The target is eL18, a protein of the large ribosomal subunit in archaea. The site lies where its final strand runs alongside helices and loops, and the binder is a nanobody.

Target sequence: MVKRTGPTNVHLRKLIRFLERASNENEARIWRYVAELLSKPTRQKIEVNLGKIDRYTKEGDIIVVPGKVLGVGKLTKRVTIAAWKFSENASLKARRSGANVITIEELVKSNPTGSNIKIII

Starting nanobody: QVQLQESGGGLVAAGGSLRLSCAASGNISRIYYMGWYRQAPGKERELVASINSKGTADYADSVKGRFTISRDNAKNTVYLAMASLKPEDTAVYYCAANSRDYLIINERGRIEWDYWGQGTQVTVSS

This is the structural model for those sequences.
């Protein structure tokens, strides 16, 4: 059973370390900031609905949610969304709208300096 | 520390034009995003336009086609050309800037900005 305090999930800890290294290697403070947000205690973890993503983006935007994307609302723009997790409904809806749904690690590898990214909290 | 100074505000008749300027000064490394906000009496401050370091602009619906944001990266200066002004454009206009090359949309759905100007009054008379 996963403990409530800190990031005890092995995959999350690995992602956090990956981001910290990527920040140092690329002189990209964005990745350290994302790692800090992912390290928050469970009661402070970020959850963002597709409706909020839609409201604050335009076609072609690149988005990072340093937490979980939930499926409430409608996504009408073809954006790239990277997140720690997606609910099944969020993932399905986003792909149906033509959005590019990827992991945070995949985003870092394709855009190591993190330029022109919107972080949605 | 960075300081933002707006200029170019004033009184103008409806249908007229104004051009606002906002210069960044102080201990600057790089300014990536710049924007204009306005606050009418009794209203909350609202985003008017924003522009990234590559010149890509975004506008509020209420000003599309009438206002143009542009920037001079060498001078760390952003401009707002306002045409076809209406009385409802009357507001204090504020400049904002980020030294990050990414944007943060906070829990309330608002862009977080590192620096703000003092504001310049624009008054459009009928």
């Amino acid at each position: 059973m996963v403990k409530r305090t800190g990031p005890t999930n092995v995959h999350l800890r690995k992602l956090i370390r990956f981001l910290e290294r990527a920040s140092n290697e690329n002189e990209a403070r964005i990745w350290r900031y994302v790692a800090e947000l992912l390290s928050k205690p469970t009661r402070q973890k970020i959850e963002v609905n597709l409706g909020k993503i839609d409201r604050y983006t335009k076609e072609g935007d690149i988005i990072v949610v340093p937490g979980k994307v939930l499926g409430v609302g409608k996504l009408t723009k073809r954006v790239t969304i990277a997140a720690w997790k997606f609910s099944e409904n969020a993932s399905l809806k986003a792909r149906r709208s033509g959005a590019n749904v990827i992991t945070i690690e995949e985003l870092v590898k394709s855009n190591p300096t993190g330029s022109n990214i919107k972080i949605i909290i | 520390q960075v300081q933002l100074q707006e200029s170019g505000g004033g009184l103008v008749a409806a249908g007229g034009s104004l051009r606002l300027s906002c210069a960044a000064s102080g201990n600057i490394s790089r300014i990536y995003y710049m924007g204009w906000y306005r606050q009418a009496p009794g209203k909350e401050r609202e985003l008017v336009a924003s522009i990234n370091s590559k010149g890509t602009a975004d506008y509020a619906d209420s000003v599309k086609g009438r206002f143009t944001i542009s920037r001079d990266n060498a001078k760390n200066t952003v401009y707002l050309a306002m045409a076809s002004l209406k009385p409802e454009d009357t507001a204090v206009y504020y400049c904002a800037a980020n030294s990050r090359d990414y944007l943060i949309i906070n829990e309330r759905g608002r862009i977080e900005w590192d620096y703000w100007g003092q504001g310049t009054q624009v008054t459009v008379s009928s």

Numbering runs sequentially along each chain rather than following an antibody scheme. All structures and binding changes here come from computation, not from laboratory measurement.

The target's strand spans Ile117 to Ile120, flanked by Asn116 and Ile121. Nearby helices supply Ile30, Tyr33, Lys52 and Tyr56, and a loop adds Lys58 and Asp61. The starting nanobody lays its CDR3 loop along the strand, pairing backbone to backbone. Each round makes replacements in the running best and is compared with it.

What does p.Tyr102Leu + p.Gly109Asp do to the starting design? In CDR3, Tyr102 rests against the target's Ile30 and Ile119, while Gly109 grazes the target's Lys52 and Tyr56.

Result: The pair is expected to reduce affinity sharply, so the starting design stays. No reliable bound arrangement emerges. Leucine may not fill the space of the aromatic ring, or the loop may need glycine's flexibility.

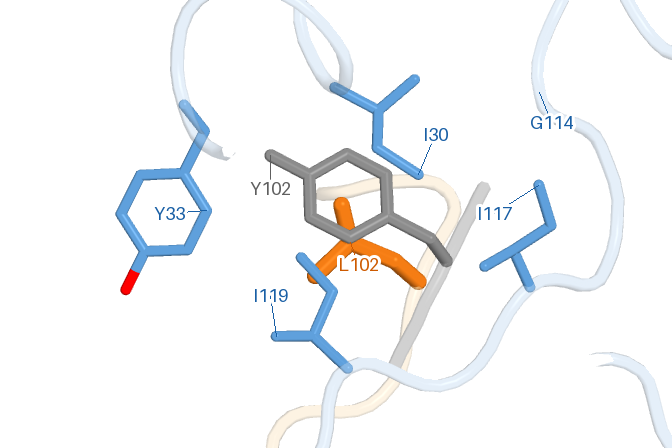
Position 102 in p.Tyr102Leu near the target's Ile30, Tyr33 and Ile119, with the old side chain gray, the new one orange and target residues blue. The close-ups each come from a single predicted structure, whose polar contacts are dashed; a bond that most other predictions lack is treated as absent in the text.

How does p.Lys54Tyr + p.Glu107Gly fare? Lys54, in CDR2, only brushes the target's Asn116. Glu107, in CDR3, lies against the target's Ile121 and hydrogen-bonds through its backbone to the target's Lys52.

Result: A large reduction in affinity is expected, and the complex cannot be modelled with confidence. Glycine offers no side chain to Ile121 and may loosen the loop, although the new tyrosine could also be responsible.

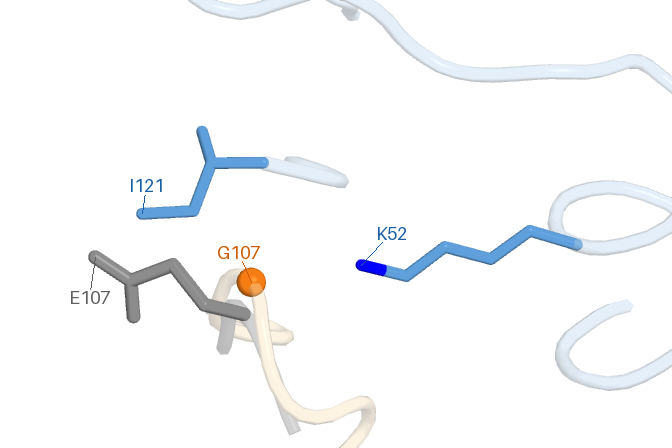
The p.Glu107Gly replacement beside the target's Lys52 and Ile121.

What about p.Ser99Thr + p.Glu107Ser? Ser99, in CDR3, has only a glancing contact with the target's Arg29, and Glu107 again starts out against Lys52 and Ile121.

Result: This too is expected to reduce affinity greatly, with no dependable placement on the target. Serine may be too short to cover Ile121, and it lacks a negative charge to complement Lys52.

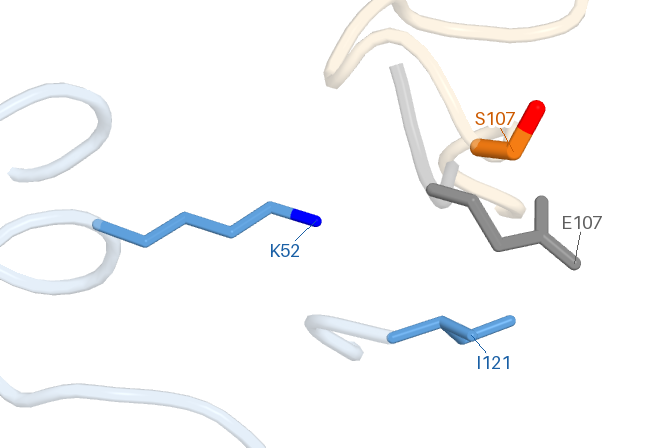
The p.Glu107Ser variant laid onto the earlier design's pose, with the target's Lys52 and Ile121.

What follows from p.Thr56Ser + p.Asn106Asp? Thr56, in CDR2, skims the target's Lys58, and the backbone of Asn106, in CDR3, hydrogen-bonds to the target's Lys52.

Result: The pair is expected to enhance affinity, and it becomes the running best. Ser56 hydrogen-bonds to Lys58, Asp106 keeps the backbone bond, and the binder's Asp58 gains a salt bridge with the target's Lys118. Extra negative charge plausibly suits this lysine-rich surface, though neither replacement can take sole credit.

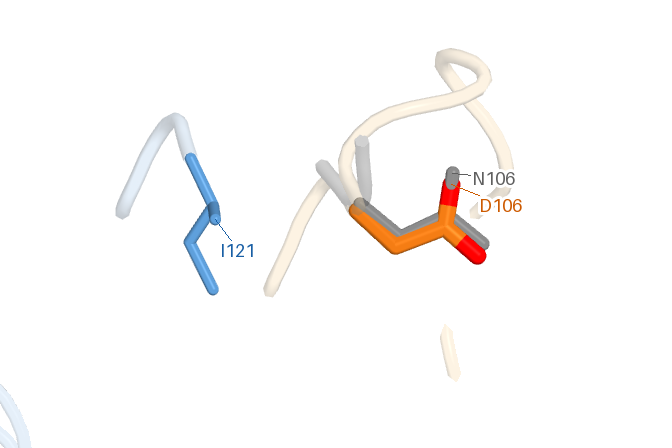
The p.Asn106Asp replacement near the target's Ile121.

Where does p.Asp58Ile + p.Ser99Lys lead? Besides its salt bridge to Lys118, the binder's Asp58, in CDR2, sits against the target's Lys58. Ser99 lies at the fringe, by the target's Arg29.

Result: Affinity is expected to fall steeply, and no convincing complex is found. Isoleucine cannot form a salt bridge, and a lysine near Arg29 could add repulsion.

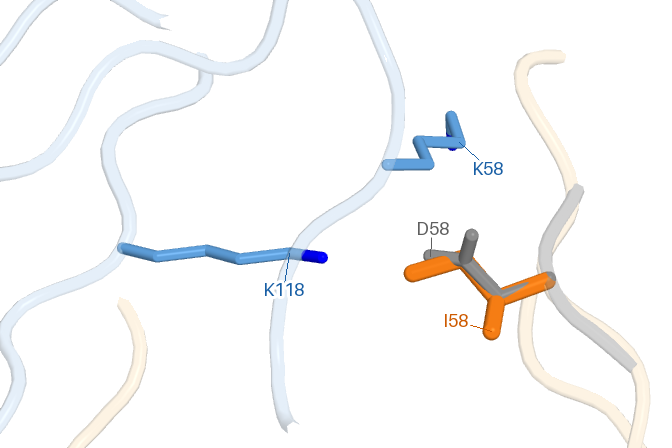
The p.Asp58Ile variant laid onto the earlier design's pose, with the target's Lys58 and Lys118.

And p.Asp58Glu + p.Asp101Asn? Asp58 meets the same lysines. Asp101, in CDR3, touches and hydrogen-bonds to the target's Ser115, and pairs its backbone with that of the target's Asn116.

Result: Enhanced affinity is expected, and both replacements are carried forward. Glu58 retains its lysine contacts, though it comes close to the like charge of the target's Asp61. Asn101 keeps the old contacts and adds a hydrogen bond to the backbone of the target's Thr113. Unlike aspartate, its amide can donate a hydrogen bond, which may explain part of the gain.

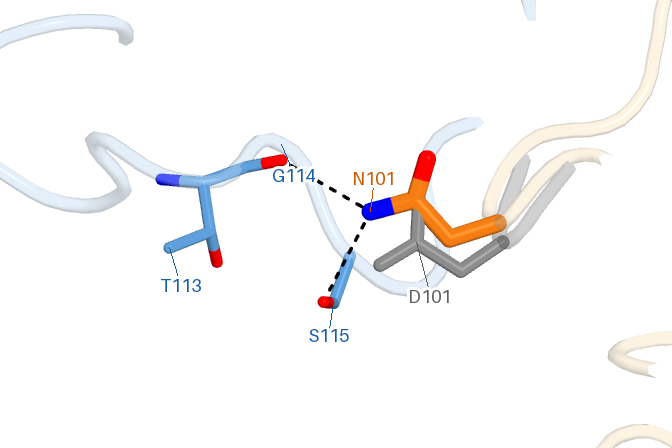
The p.Asp101Asn replacement beside the target's Thr113, Gly114 and Ser115.

What is the effect of p.Tyr33Asp + p.Leu103His? The binder's Tyr33, in CDR1, now lightly touches the target's Asn116 and Ile117. Leu103, in CDR3, pairs its backbone with the target's Ile117 and Ile119 and leans on Lys118.

Result: This combination is expected to reduce affinity and is set aside. His103 preserves leucine's contacts, but Asp33 makes no lasting contact. The binder's Asn52 loses a hydrogen bond to Asn116, and Asn101 no longer nestles against Ser115. Tyr33 may help support these neighbours.

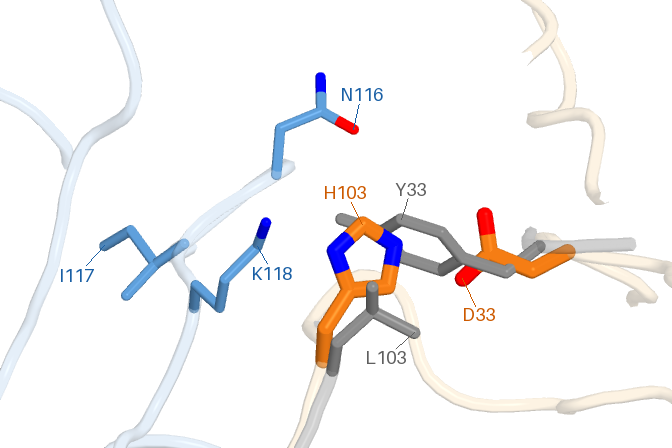
The p.Leu103His and p.Tyr33Asp replacements, with the target's Asn116, Ile117 and Lys118.

How does the binder respond to p.Tyr102Met + p.Arg108Lys? Tyr102 covers the target's Ile30 and Ile119, whereas Arg108, in CDR3, just reaches the target's Lys52 and Tyr56.

Result: The expected reduction in affinity is large, and the binding geometry becomes uncertain. Since the change at 108 is conservative and peripheral, the likelier cause is that flexible methionine cannot stand in for a flat ring.

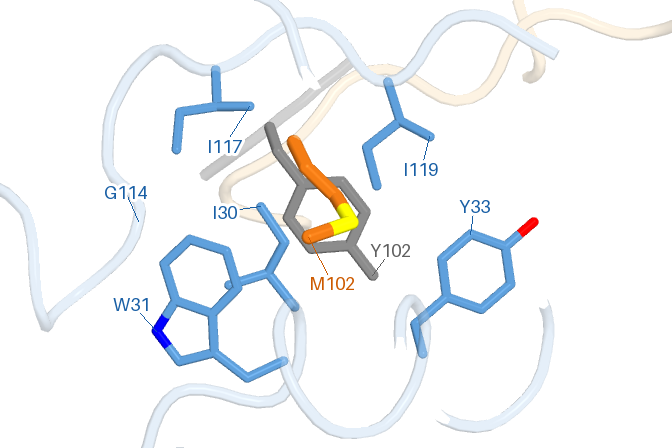
The p.Tyr102Met variant laid onto the earlier design's pose, near the target's Ile30, Tyr33 and Ile119.

What happens with p.Tyr102Asn + p.Ile104Thr? Tyr102 lies on the same isoleucines, and Ile104, also in CDR3, presses against the target's Tyr33.

Result: Together they are expected to reduce affinity markedly. Asn102 still meets Ile30 and Ile119, but Thr104 contacts the target's Ile121 instead of Tyr33. The hydrogen bonds from Asn101 to Ser115 and from Glu107 to Lys52 disappear. Smaller, polar side chains probably seat the loop poorly on this hydrophobic patch.

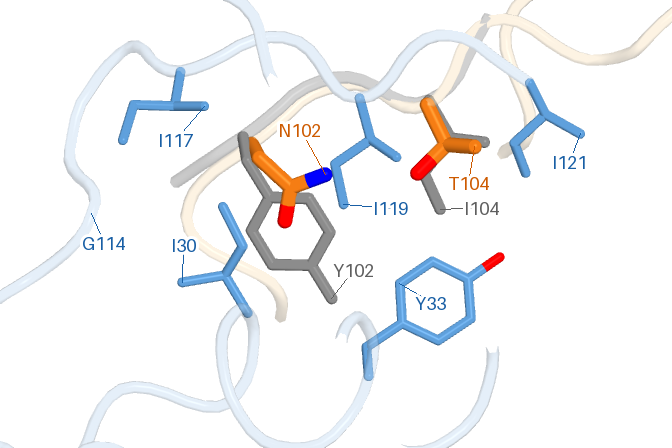
The p.Tyr102Asn and p.Ile104Thr replacements among the target's Ile30, Tyr33, Ile119 and Ile121.

What comes of p.Lys54Arg + p.Ile105Gly? Lys54 grazes the target's Asn116. Ile105, in CDR3, fits against the target's Tyr56 and Ile120 and pairs its backbone with Ile119 and Ile121.

Result: Affinity is expected to be greatly reduced. Arg54 behaves much like lysine, but Gly105 keeps only the backbone pairing with Ile119. The binder's Ser56 and Asp106 lose their hydrogen bonds, while its Tyr33 and Arg108 gain bonds to the target's Asn116 and Tyr56, respectively. These apparently cannot make up for the missing hydrophobic side chain.

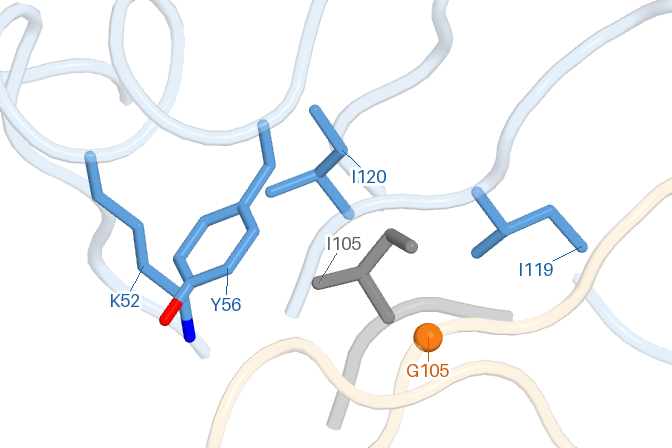
The p.Ile105Gly replacement near the target's Tyr56, Ile119 and Ile120.

How about p.Tyr102Glu + p.Ile104Leu? These neighbours share the patch formed by the target's Ile30 and Ile119, under Tyr102, and its Tyr33, under Ile104.

Result: A severe drop in affinity is expected, with no trustworthy complex. Burying a charge against isoleucines is probably costly, and leucine's own effect cannot be separated from that.

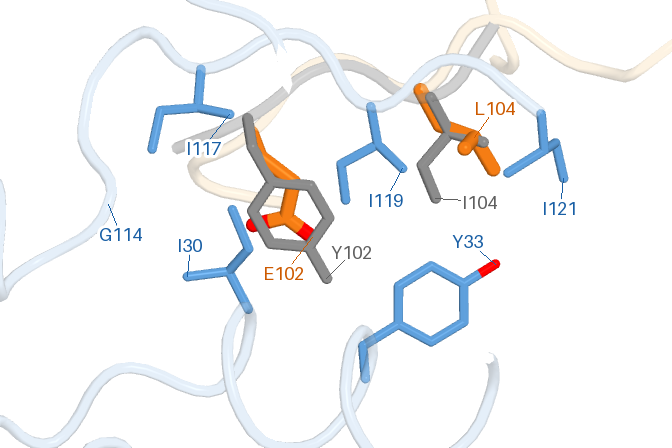
The p.Tyr102Glu and p.Ile104Leu replacements, with the target's Ile30, Tyr33 and Ile119.

What does p.Tyr102Gly + p.Ile105Arg bring? Tyr102 contacts the target's Ile30 and Ile119, and Ile105 contacts its Tyr56 and Ile120 while pairing with the strand.

Result: The pair is expected to reduce affinity heavily, and the nanobody finds no clear position. It likely loses both hydrophobic footholds, while arginine brings positive charge toward the target's lysines.

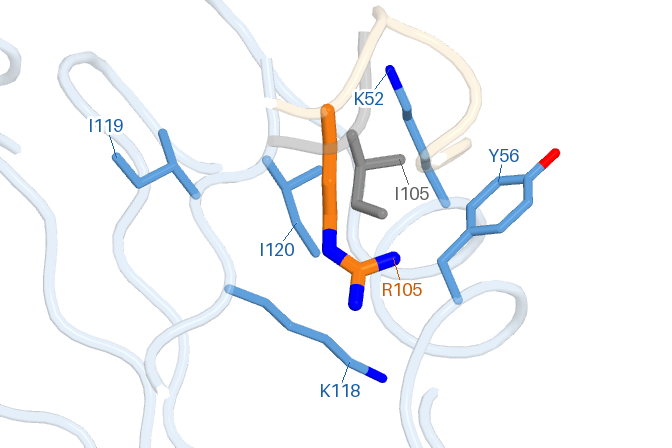
The p.Ile105Arg variant laid onto the earlier design's pose, near the target's Lys52, Tyr56 and Ile120.

Which way does p.Tyr33Leu + p.Glu58Asn go? The binder's Tyr33 brushes the target's Asn116 and Ile117. Glu58 lies against the target's Lys58, near Asp61, and forms the salt bridge with Lys118.

Result: Much lower affinity is expected. Leu33 has no stable contact, Asn58 only skims Lys58, and the binder's Asn52 and Ser56 lose their hydrogen bonds. The salt bridge may be worth more than relief from Asp61. Both replacements tried at 33 also coincide with the loss of Asn52's bond.

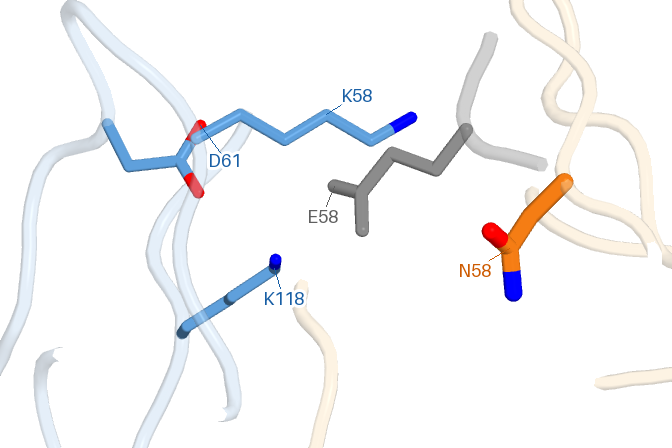
The p.Glu58Asn replacement beside the target's Lys58, Asp61 and Lys118.

What is the outcome of p.Ser53Tyr + p.Lys54Gly? Both sit in CDR2, where Ser53 makes no regular contact and Lys54 just reaches the target's Asn116.

Result: This pair is expected to enhance affinity and becomes the running best. Neither new residue holds a contact with the target, and the binder's Ser56 loses its hydrogen bond to the target's Lys58, so the contacts do not explain the gain. A more favorable loop shape or the removal of positive charge might contribute.

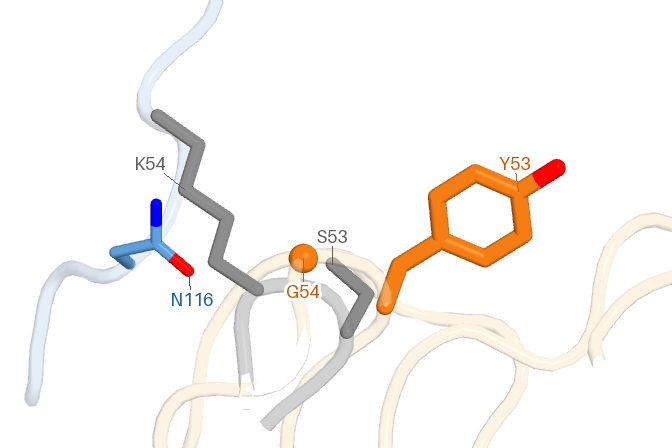
The p.Lys54Gly and p.Ser53Tyr replacements near the target's Asn116.

How does p.Glu58Tyr + p.Glu107Asp compare? Glu58 engages the target's Lys58 and Lys118, and Glu107 engages its Lys52 and Ile121.

Result: These replacements are expected to reduce affinity substantially. Tyr58 makes no persistent contact, and Asp107 only grazes its partners, although the binder's Tyr33 regains a hydrogen bond to Asn116. The lost salt bridge probably matters, and position 107 may need length as well as charge.

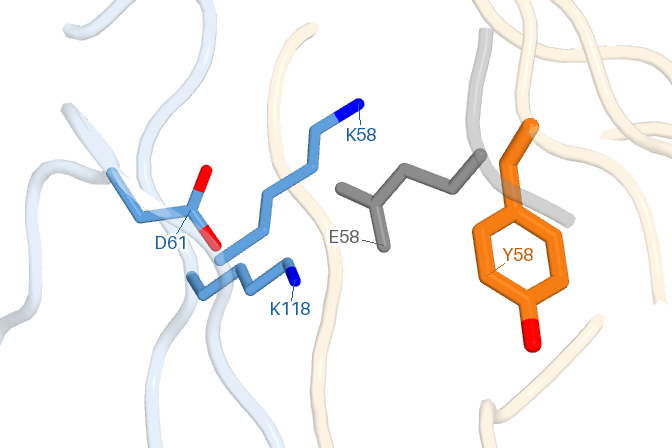
The p.Glu58Tyr replacement, with the target's Lys58, Asp61 and Lys118.

What does p.Tyr32Asn + p.Tyr102Asp do? Tyr32, in CDR1, rests on and hydrogen-bonds to the target's Asn116, while Tyr102 covers the target's Ile30 and Ile119.

Result: Affinity is expected to drop sharply, and no reliable complex remains. Aspartate likely suits the hydrophobic patch poorly, and the shorter Asn32 may not reach Asn116.

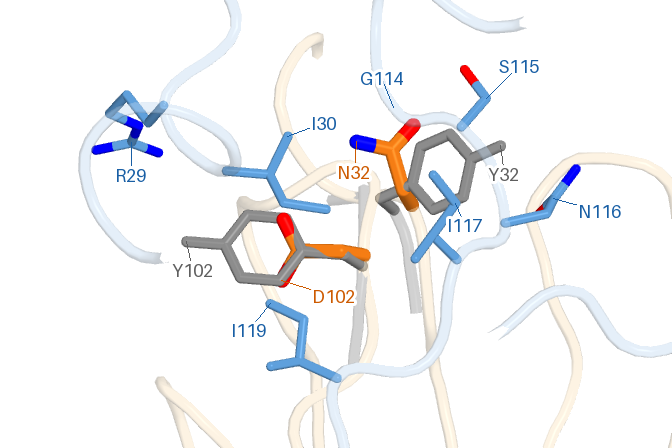
The p.Tyr102Asp and p.Tyr32Asn replacements, with the target's Ile30, Asn116 and Ile119.

The best design overall carries p.Ser53Tyr + p.Lys54Gly + p.Thr56Ser + p.Asp58Glu + p.Asp101Asn + p.Asn106Asp. Its interface is modelled confidently, and its predicted affinity is far above that of the starting design.

Final nanobody: QVQLQESGGGLVAAGGSLRLSCAASGNISRIYYMGWYRQAPGKERELVASINYGGSAEYADSVKGRFTISRDNAKNTVYLAMASLKPEDTAVYYCAANSRNYLIIDERGRIEWDYWGQGTQVTVSS

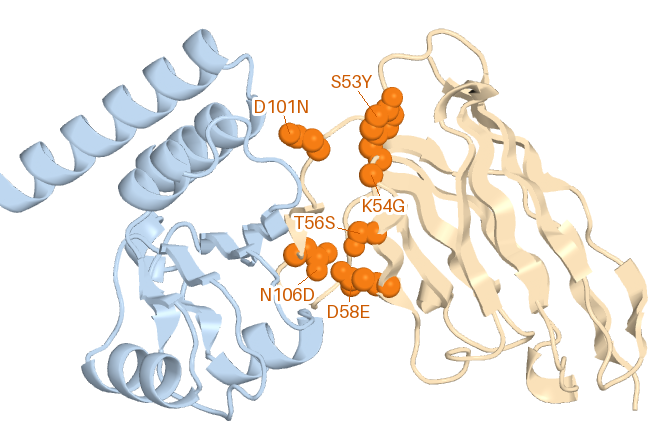
The whole final complex, with the target pale blue, the binder pale orange and side chains that differ from the start as orange spheres.

For this target, the predictions favor a CDR3 that pairs its backbone with target residues 116 to 121 through binder positions 101, 103 and 105. Hydrophobic side chains appear to secure it: Tyr102 on the target's Ile30 and Ile119, Ile104 on its Tyr33, and Ile105 on its Tyr56 and Ile120. Every variant lacking Tyr102 fares far worse, although replacements always come in pairs, so each single preference is an inference.

Around that core, the predictions favor acidic binder residues near the target's lysines: Glu58 for Lys118, and Asp106 and the long Glu107 near Lys52. They also favor an amide at 101 for the target's Thr113 and Ser115, and keeping the binder's Tyr32, Tyr33 and Asn52 around Asn116. They weigh against shrinking or charging the hydrophobic side chains, shortening Glu107, and removing the negative charge at 58.